Nanobody design against a DUF4286 family protein

The target is a DUF4286 family protein from Phycisphaerales.

Target sequence: MSAQGPISLTVSPVAYTVIAETANSDSARAFSDWLLNGHIADVIRAGALSGSLVRIDTGDSQIYRFEVRYMFASDAAFRAYEAGPAASLRAEGIALFGPDSEHHVHFERTLGTVLNDSVRG

Starting nanobody, numbered sequentially along the chain: QVQLVESGGGLVQPGGSLRLSCAASGFTFSDSNMNWYRQVPGQGLEWVTSISYDGKTNYADSVKGRFTVSRDNPKSTVSLQMNSLKPEDTGVYYCMAVEFKGIMSSHWGQGTQVTVSS

Co-folded model of the target and the binder:
Amino acid sequence: MSAQGPISLTVSPVAYTVIAETANSDSARAFSDWLLNGHIADVIRAGALSGSLVRIDTGDSQIYRFEVRYMFASDAAFRAYEAGPAASLRAEGIALFGPDSEHHVHFERTLGTVLNDSVRG
Amino acid sequence: QVQLVESGGGLVQPGGSLRLSCAASGFTFSDSNMNWYRQVPGQGLEWVTSISYDGKTNYADSVKGRFTVSRDNPKSTVSLQMNSLKPEDTGVYYCMAVEFKGIMSSHWGQGTQVTVSS
């Protein structure tokens, strides 16, 4: 296989991943509804190429875990999004799901370089 | 251990100026995005301004033209020059850092009070 794909001549896409967790079913529903009813669309409008919401099977029926993965064109594109549109959106997320909210959700976030993005098709 | 320590807050009359400073330690400051947020009485947390790792700035509409954010990477500091202050600028101002490595972390300072009395 040739290693001479577009990645060798262009910047690599990045995957911004949010792992969210709560033990409260009402909070899990509120969080996933918020993502599906506007927030993911807002992130795409602000610069993400795509966004997906995945419910993770934890093996514990009392734990609700989600993965939200956004694709960005490059590390620089994500960092600009983070310093721009994301910064103002963060206050909304804290108000709705932060430690002092009705629906506290715990978050972990990672940023990774996409090494391969093969699709069926 | 990450530390962000804000300073420079105080009491000022409308139309006055203040300069806030945030001293950072415990992470790679030059590879971080830096932010100022404020907790306004009765309004909740509000984003004020950001300065990216490469120096590009963004401002909330309510502060454009009045506030200027800057960073000094050798000194690991971010500053906020606030001019033409208004009573609605009253609040606790927080410095916040975003690291991009591995598990991305948001680090918050303890805040500095700005009071604009009319």
């Amino acid at each position: 296989m040739s290693a001479q794909g577009p990645i060798s001549l262009t910047v690599s896409p990045v995957a911004y991943t949010v792992i969210a967790e709560t033990a409260n079913s009402d909070s899990a529903r509120a969080f996933s509804d918020w993502l599906l009813n506007g927030h993911i669309a807002d992130v795409i409008r602000a610069g993400a190429l795509s966004g997906s919401l995945v419910r993770i099977d934890t093996g514990d029926s009392q734990i609700y875990r989600f993965e939200v993965r956004y694709m960005f064109a490059s590390d620089a594109a994500f960092r600009a999004y983070e310093a721009g549109p994301a910064a103002s959106l963060r206050a909304e997320g804290i108000a709705l799901f932060g430690p002092d909210s009705e629906h506290h959700v715990h978050f972990e976030r990672t940023l990774g370089t996409v090494l391969n993005d093969s699709v069926r098709g | 251990q990450v530390q962000l320590v804000e300073s420079g807050g105080g009491l000022v009359q409308p139309g006055g100026s203040l300069r806030l400073s945030c001293a950072a330690s415990g992470f790679t400051f030059s590879d971080s995005n830096m932010n100022w947020y404020r907790q306004v009485p009765g309004q909740g947390l509000e984003w004020v301004t950001s300065i990216s790792y490469d120096g590009k700035t963004n401002y909330a509409d309510s502060v454009k033209g009045r506030f200027t954010v800057s960073r000094d990477n050798p000194k690991s500091t971010v500053s906020l020059q606030m001019n033409s202050l208004k009573p609605e600028d009253t609040g606790v101002y927080y410095c916040m850092a975003v690291e991009f490595k591995g598990i991305m972390s948001s680090h918050w300072g303890q805040g500095t009070q700005v009071t604009v009395s009319s």

All structures here are predicted, and the binding outcomes are computed from their interfaces, not measured.

1. If F100V is applied to the starting binder, predicted binding drops sharply. Phe100, in the binder's CDR3 loop, lies against Phe78, Arg79 and Glu82 on a helical stretch of the target. The valine variant cannot be placed reliably on the target, probably because its short, branched side chain cannot cover the same surface as the ring.

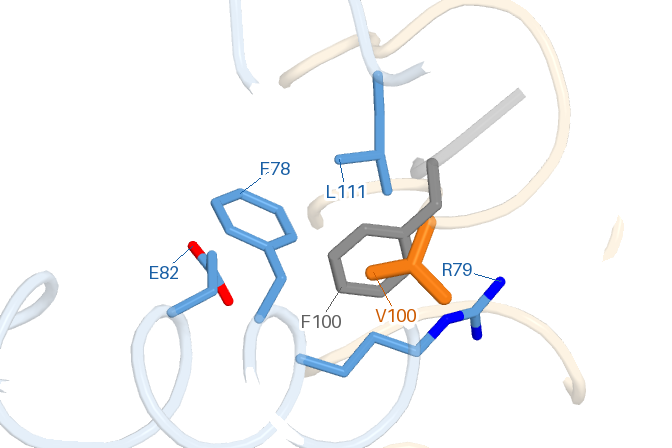
F100V overlaid on the earlier pose, with the old side chain gray, the new one orange and target Phe78, Arg79, Glu82 and Leu111 blue. Throughout, dashed lines are the polar contacts of just the one model drawn; some don't hold up in repeat predictions, and the text doesn't count them.

2. For S52N, predicted binding to the target is much lower. Ser52 in CDR2 only grazes target Ala83, yet the asparagine variant has no dependable bound arrangement. With so little contact to lose, the cause may be a lack of room for the larger amide.

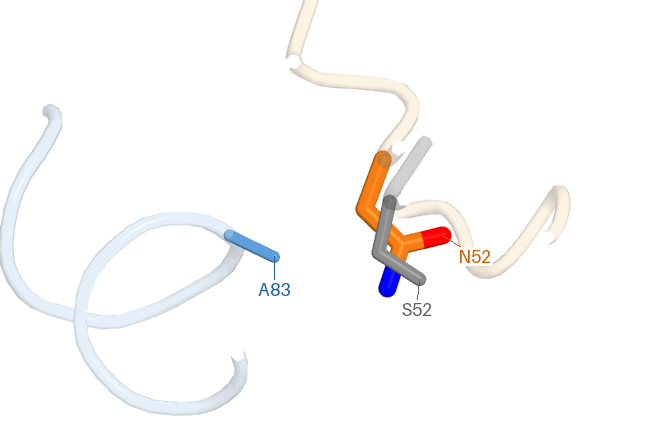
S52N beside target Ala83.

3. What is modeled here is N58L, and it appears to impair binding severely. Asn58 in CDR2 hydrogen-bonds to the backbone of target Ala83 and rests against Gly84. No convincing complex emerges with leucine, whose branched, nonpolar end may sit poorly against exposed polar backbone.

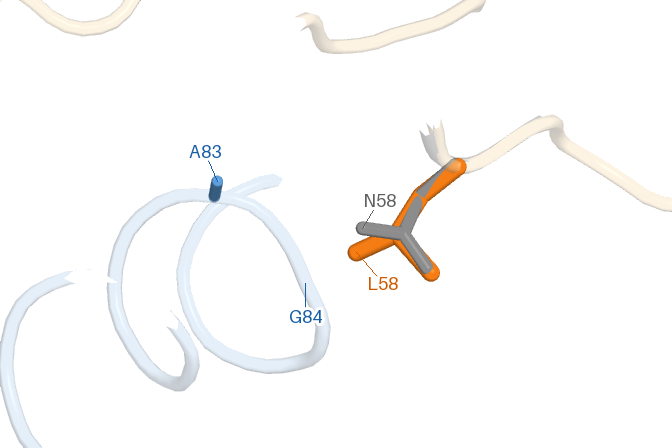
N58L overlaid on the earlier pose, with target Ala83 and Gly84.

4. The likely effect of M104W is that binding gets much weaker in the model. Met104 in CDR3 reaches target Phe78 and the strand residues Tyr16, Arg109, Thr110 and Leu111, while its backbone hydrogen-bonds to that of Arg109. The variant's placement is uncertain, suggesting that a rigid indole is too bulky for this site.

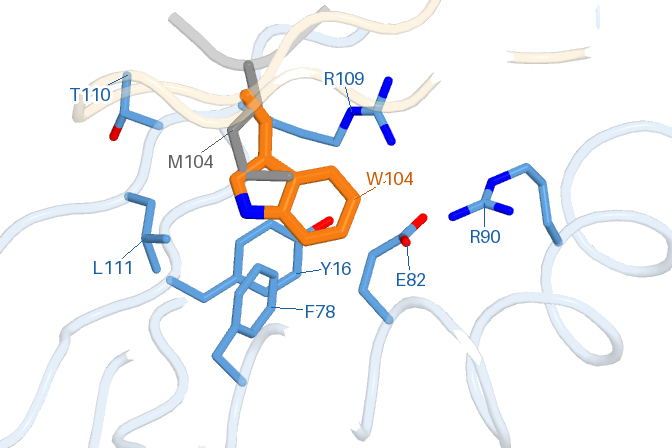
M104W overlaid on the earlier pose, among target residues including Tyr16, Phe78, Arg109 and Leu111.

5. N33Y is predicted to disfavor complex formation strongly. Asn33 in CDR1 hydrogen-bonds to target Glu82 and the backbone of Arg79, and touches Ala83. Tyrosine probably overshoots these close polar partners, and the variant finds no well-defined position on the target.

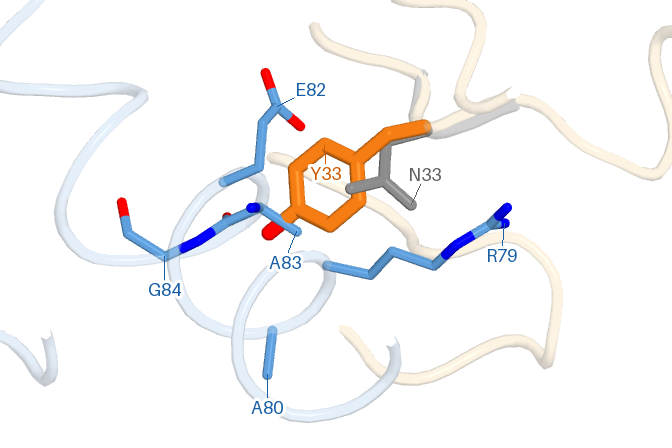
N33Y overlaid on the earlier pose, near target Arg79, Glu82 and Ala83.

6. Swapped into the best design so far, still the starting sequence, V98F greatly impairs predicted binding. Val98 in CDR3 sits against target Glu82. Phenylalanine yields no trustworthy complex, plausibly because the ring crowds a space suited to a compact side chain.

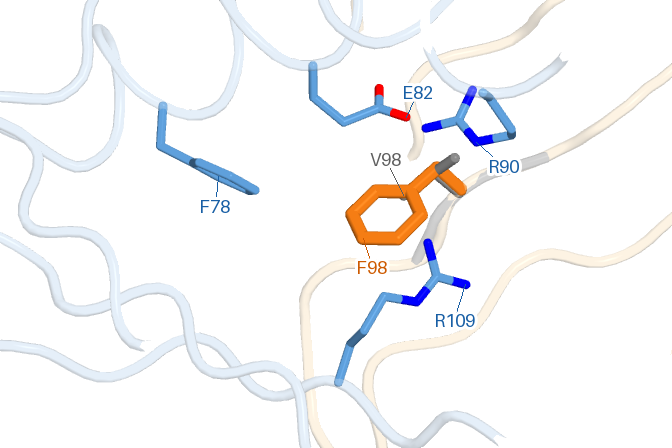
V98F overlaid on the earlier pose, with target Phe78, Glu82, Arg90 and Arg109.

7. If F100Y is applied, binding is expected to fall steeply. Tyrosine keeps the ring that meets target Phe78, Arg79 and Glu82, but the bound arrangement becomes unreliable. The added hydroxyl may lack either space or a hydrogen-bonding partner.

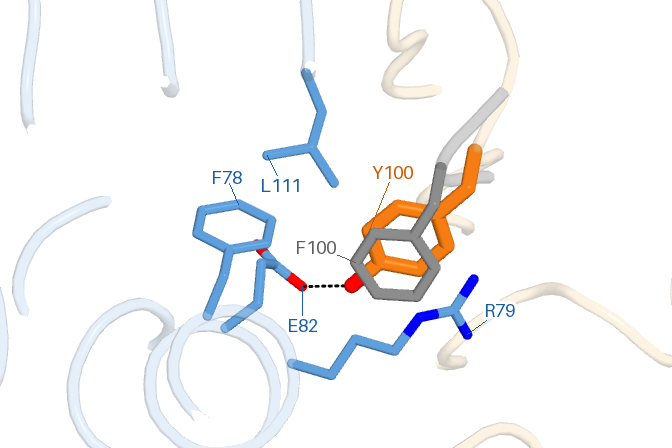
F100Y with target Phe78, Arg79, Glu82 and Leu111.

8. For D31E, computed binding is far lower. Asp31 in CDR1 forms a salt bridge with target Arg79 and also hydrogen-bonds to it through the binder backbone. Glutamate keeps the charge but gives no settled complex, which suggests that side-chain length matters here.

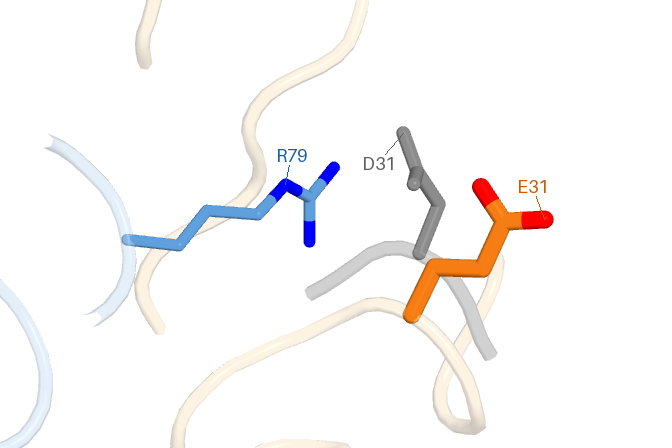
D31E beside target Arg79.

9. The mutation modeled next is D31S, and it appears to weaken binding greatly. Serine is small and polar but cannot form aspartate's salt bridge to target Arg79, and the variant has no reliable placement. Taken with D31E, this suggests that the position needs both negative charge and short reach.

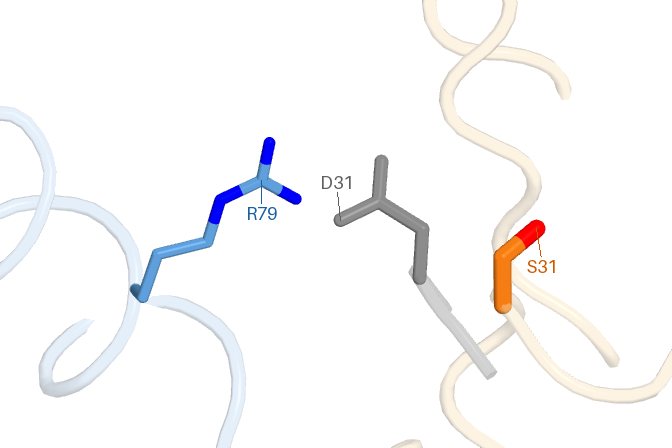
D31S beside target Arg79.

10. The expected effect of S50Y is much weaker binding. Ser50 in CDR2 lies against target Ala83 and hydrogen-bonds to its backbone. The variant gives no credible complex, perhaps because a large ring prevents the close approach that serine allows.

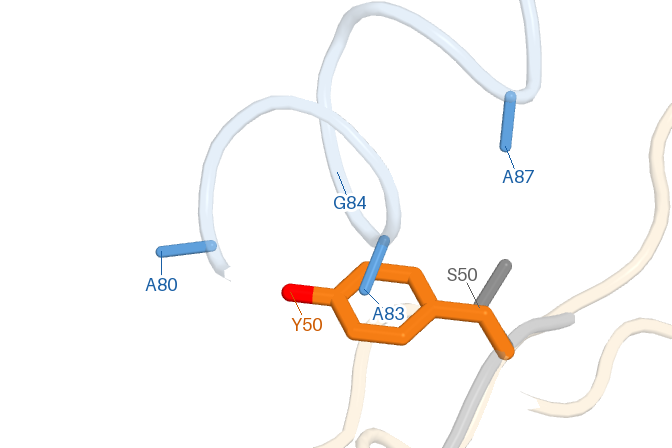
S50Y overlaid on the earlier pose, with target Ala80, Ala83, Gly84 and Ala87.

11. F100K likely disfavors complex formation, by a large predicted margin. Lysine could in principle pair with target Glu82, but it gives up the ring's contact with Phe78 and brings positive charge near Arg79. No clear binding mode results, consistent with a need for a flat, nonpolar side chain.

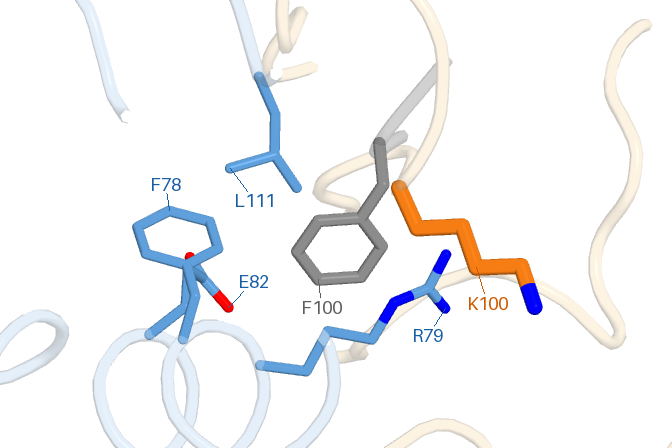
F100K overlaid on the earlier pose, with target Phe78, Arg79, Glu82 and Leu111.

12. Swapped into the best design so far, S106D boosts predicted binding. Ser106 in CDR3 hydrogen-bonds to target Arg109, whereas aspartate forms salt bridges with both Arg90 and Arg109, a charge match that probably explains the gain. Elsewhere, binder Gly102 gains a backbone-to-backbone hydrogen bond with target Leu111, and binder Asn58 loses contact with target Gly84. S106D is carried forward.

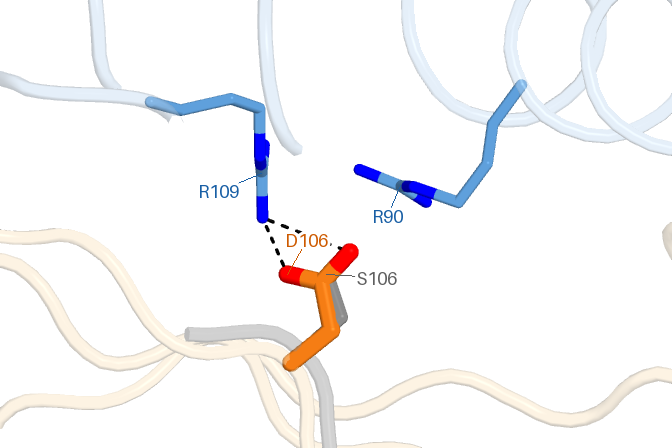
S106D with target Arg90 and Arg109.

13. If D106R is applied to this new design, predicted binding goes down sharply. Arginine cannot keep aspartate's salt bridges to target Arg90 and Arg109, and the variant cannot be positioned with confidence. Repulsion between like charges is the probable cause, though added bulk may contribute. Asp106 stays.

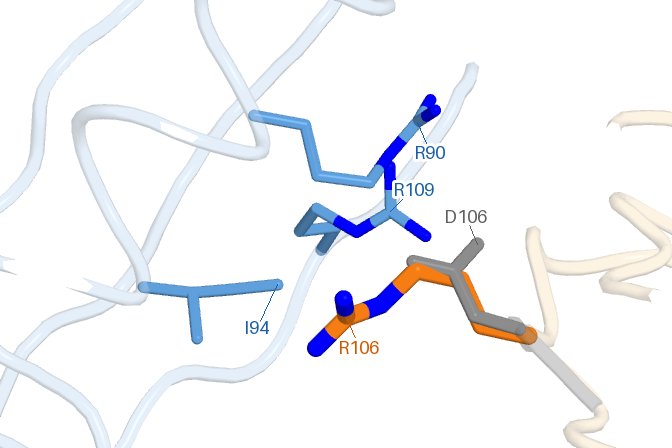
D106R overlaid on the earlier pose, with target Arg90, Ile94 and Arg109.

14. For K101G, predicted binding is higher. Lysine and glycine alike only brush target Leu111 from this CDR3 position, and binder Asn58 loses its hydrogen bond to the backbone of target Ala83, so the contacts do not explain the gain. Glycine may let the loop turn more easily, or removing a positive charge may help near an arginine-rich surface. K101G is carried forward with S106D.

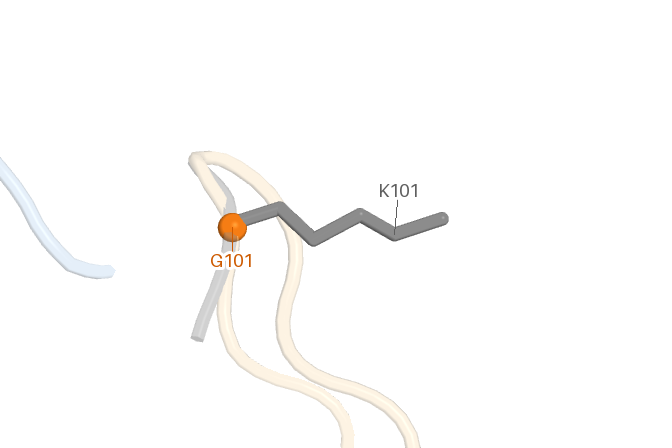
K101G, with no target residue close enough to be drawn.

15. What is modeled in this case is M104I, and it appears to leave binding essentially unaffected. Like methionine, isoleucine contacts target Tyr16, Phe78, Arg109 and Leu111 and keeps the backbone hydrogen bond with Arg109. The site seems to accept another hydrophobic residue of similar size. With no clear gain, Met104 is retained.

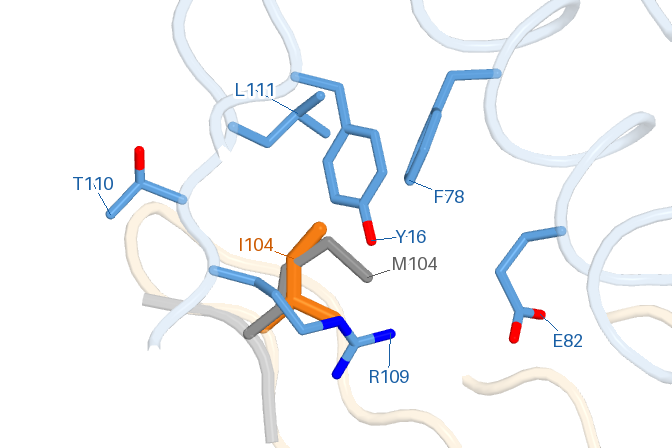
M104I among target residues including Tyr16, Phe78, Arg109 and Leu111.

16. The likely effect of F100L is weaker predicted binding. Leucine loses the ring's contact with target Phe78 and only skims Arg79 and Glu82. Binder Asp31 also loses its salt bridge to target Arg79, and binder Asn33 and Ser50 lose their hydrogen bonds to the target backbone, although Asn58 regains its own. The phenyl ring may therefore help seat the neighboring loops, and Phe100 stays.

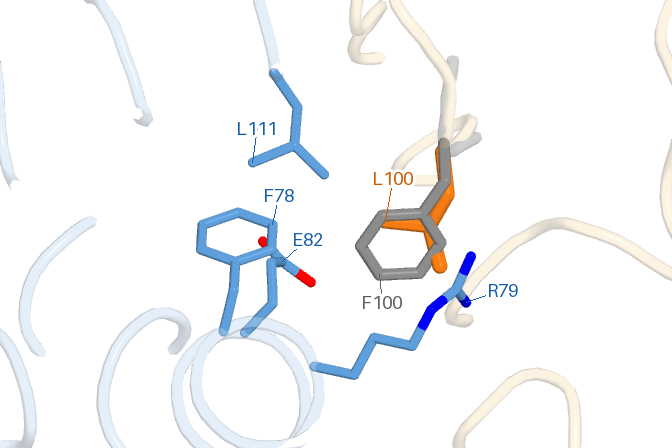
F100L with target Phe78, Arg79, Glu82 and Leu111.

17. S30I is predicted to leave complex formation about the same. Neither residue makes lasting contact with the target from this CDR1 position. Binder Asp106 loses its salt bridge to target Arg90 at no evident cost, hinting that this pairing is not essential while the one with Arg109 remains. The mutation is not kept.

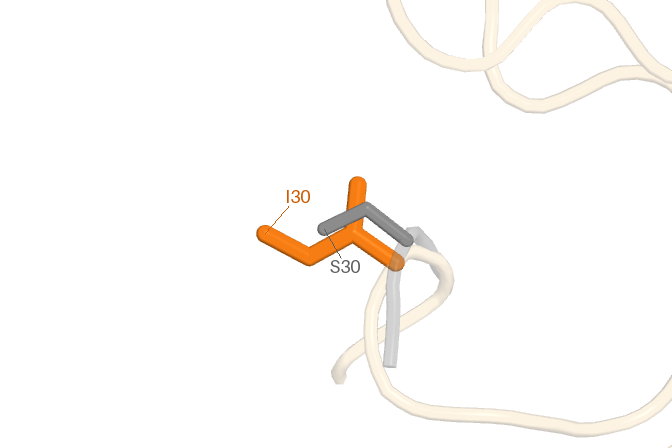
S30I, with no target residue near enough to be shown.

18. Swapped into the best design so far, I103D impairs predicted binding. Either side chain at this CDR3 position makes only glancing contact with target Arg109 and Thr110, and aspartate gains no salt bridge. Binder Tyr37 picks up contact with target Ala87, so the contacts leave the decline unexplained. One possibility is that isoleucine better supports the extended backbone that pairs with the target strand.

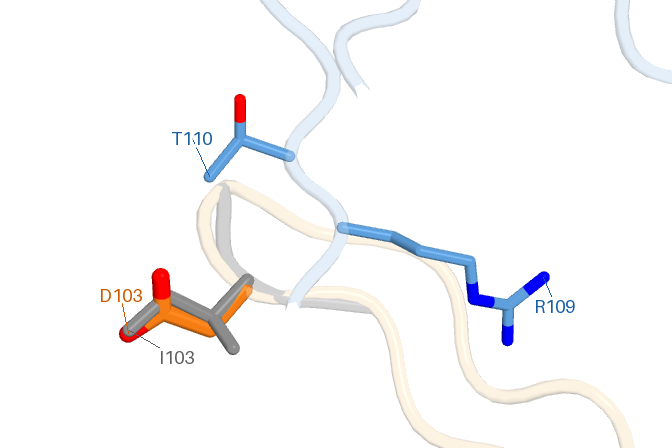
I103D with target Arg109 and Thr110.

The best design overall carries S106D and K101G. Its predicted binding is far better than that of the starting nanobody, though the modeled interface is only moderately confident.

Final sequence: QVQLVESGGGLVQPGGSLRLSCAASGFTFSDSNMNWYRQVPGQGLEWVTSISYDGKTNYADSVKGRFTVSRDNPKSTVSLQMNSLKPEDTGVYYCMAVEFGGIMSDHWGQGTQVTVSS

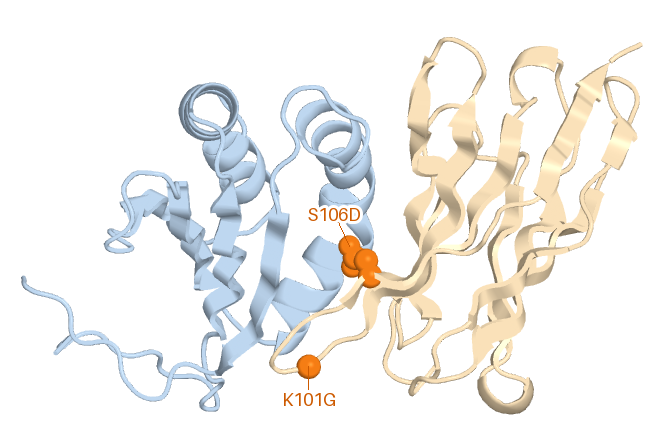
The final complex, with the target pale blue, the binder pale orange and the S106D and K101G sites as orange spheres.

The predictions favor a binder that spans the target's helical surface from Phe78 to Ile94 and the adjacent strand from Arg109 to Leu111. In CDR3, they favor phenylalanine at 100 against target Phe78, Arg79 and Glu82, since valine, leucine, lysine and even tyrosine all fare worse. Binder position 104 suits a medium-sized hydrophobic residue, methionine or isoleucine, and position 106 suits aspartate facing target Arg109 and Arg90. Glycine is preferred to lysine at 101, and the backbones of binder residues 102 and 104 pair with the target strand.

Along the helical surface, the predictions favor keeping the binder's short side chains: Asp31 for target Arg79, Asn33 and Ser50 for hydrogen bonds to the target backbone, and Val98 against target Glu82, together with Ser52 and Asn58. Binder Tyr37, Leu45, Trp47, Tyr53, Met96 and Trp108 also contact this surface, but their preferences are untested. The changes to avoid, as modeled, are added bulk at binder positions 33, 50, 52, 98 and 104, a longer or neutral residue at 31, leucine at 58, aspartate at 103 and positive charge at 106.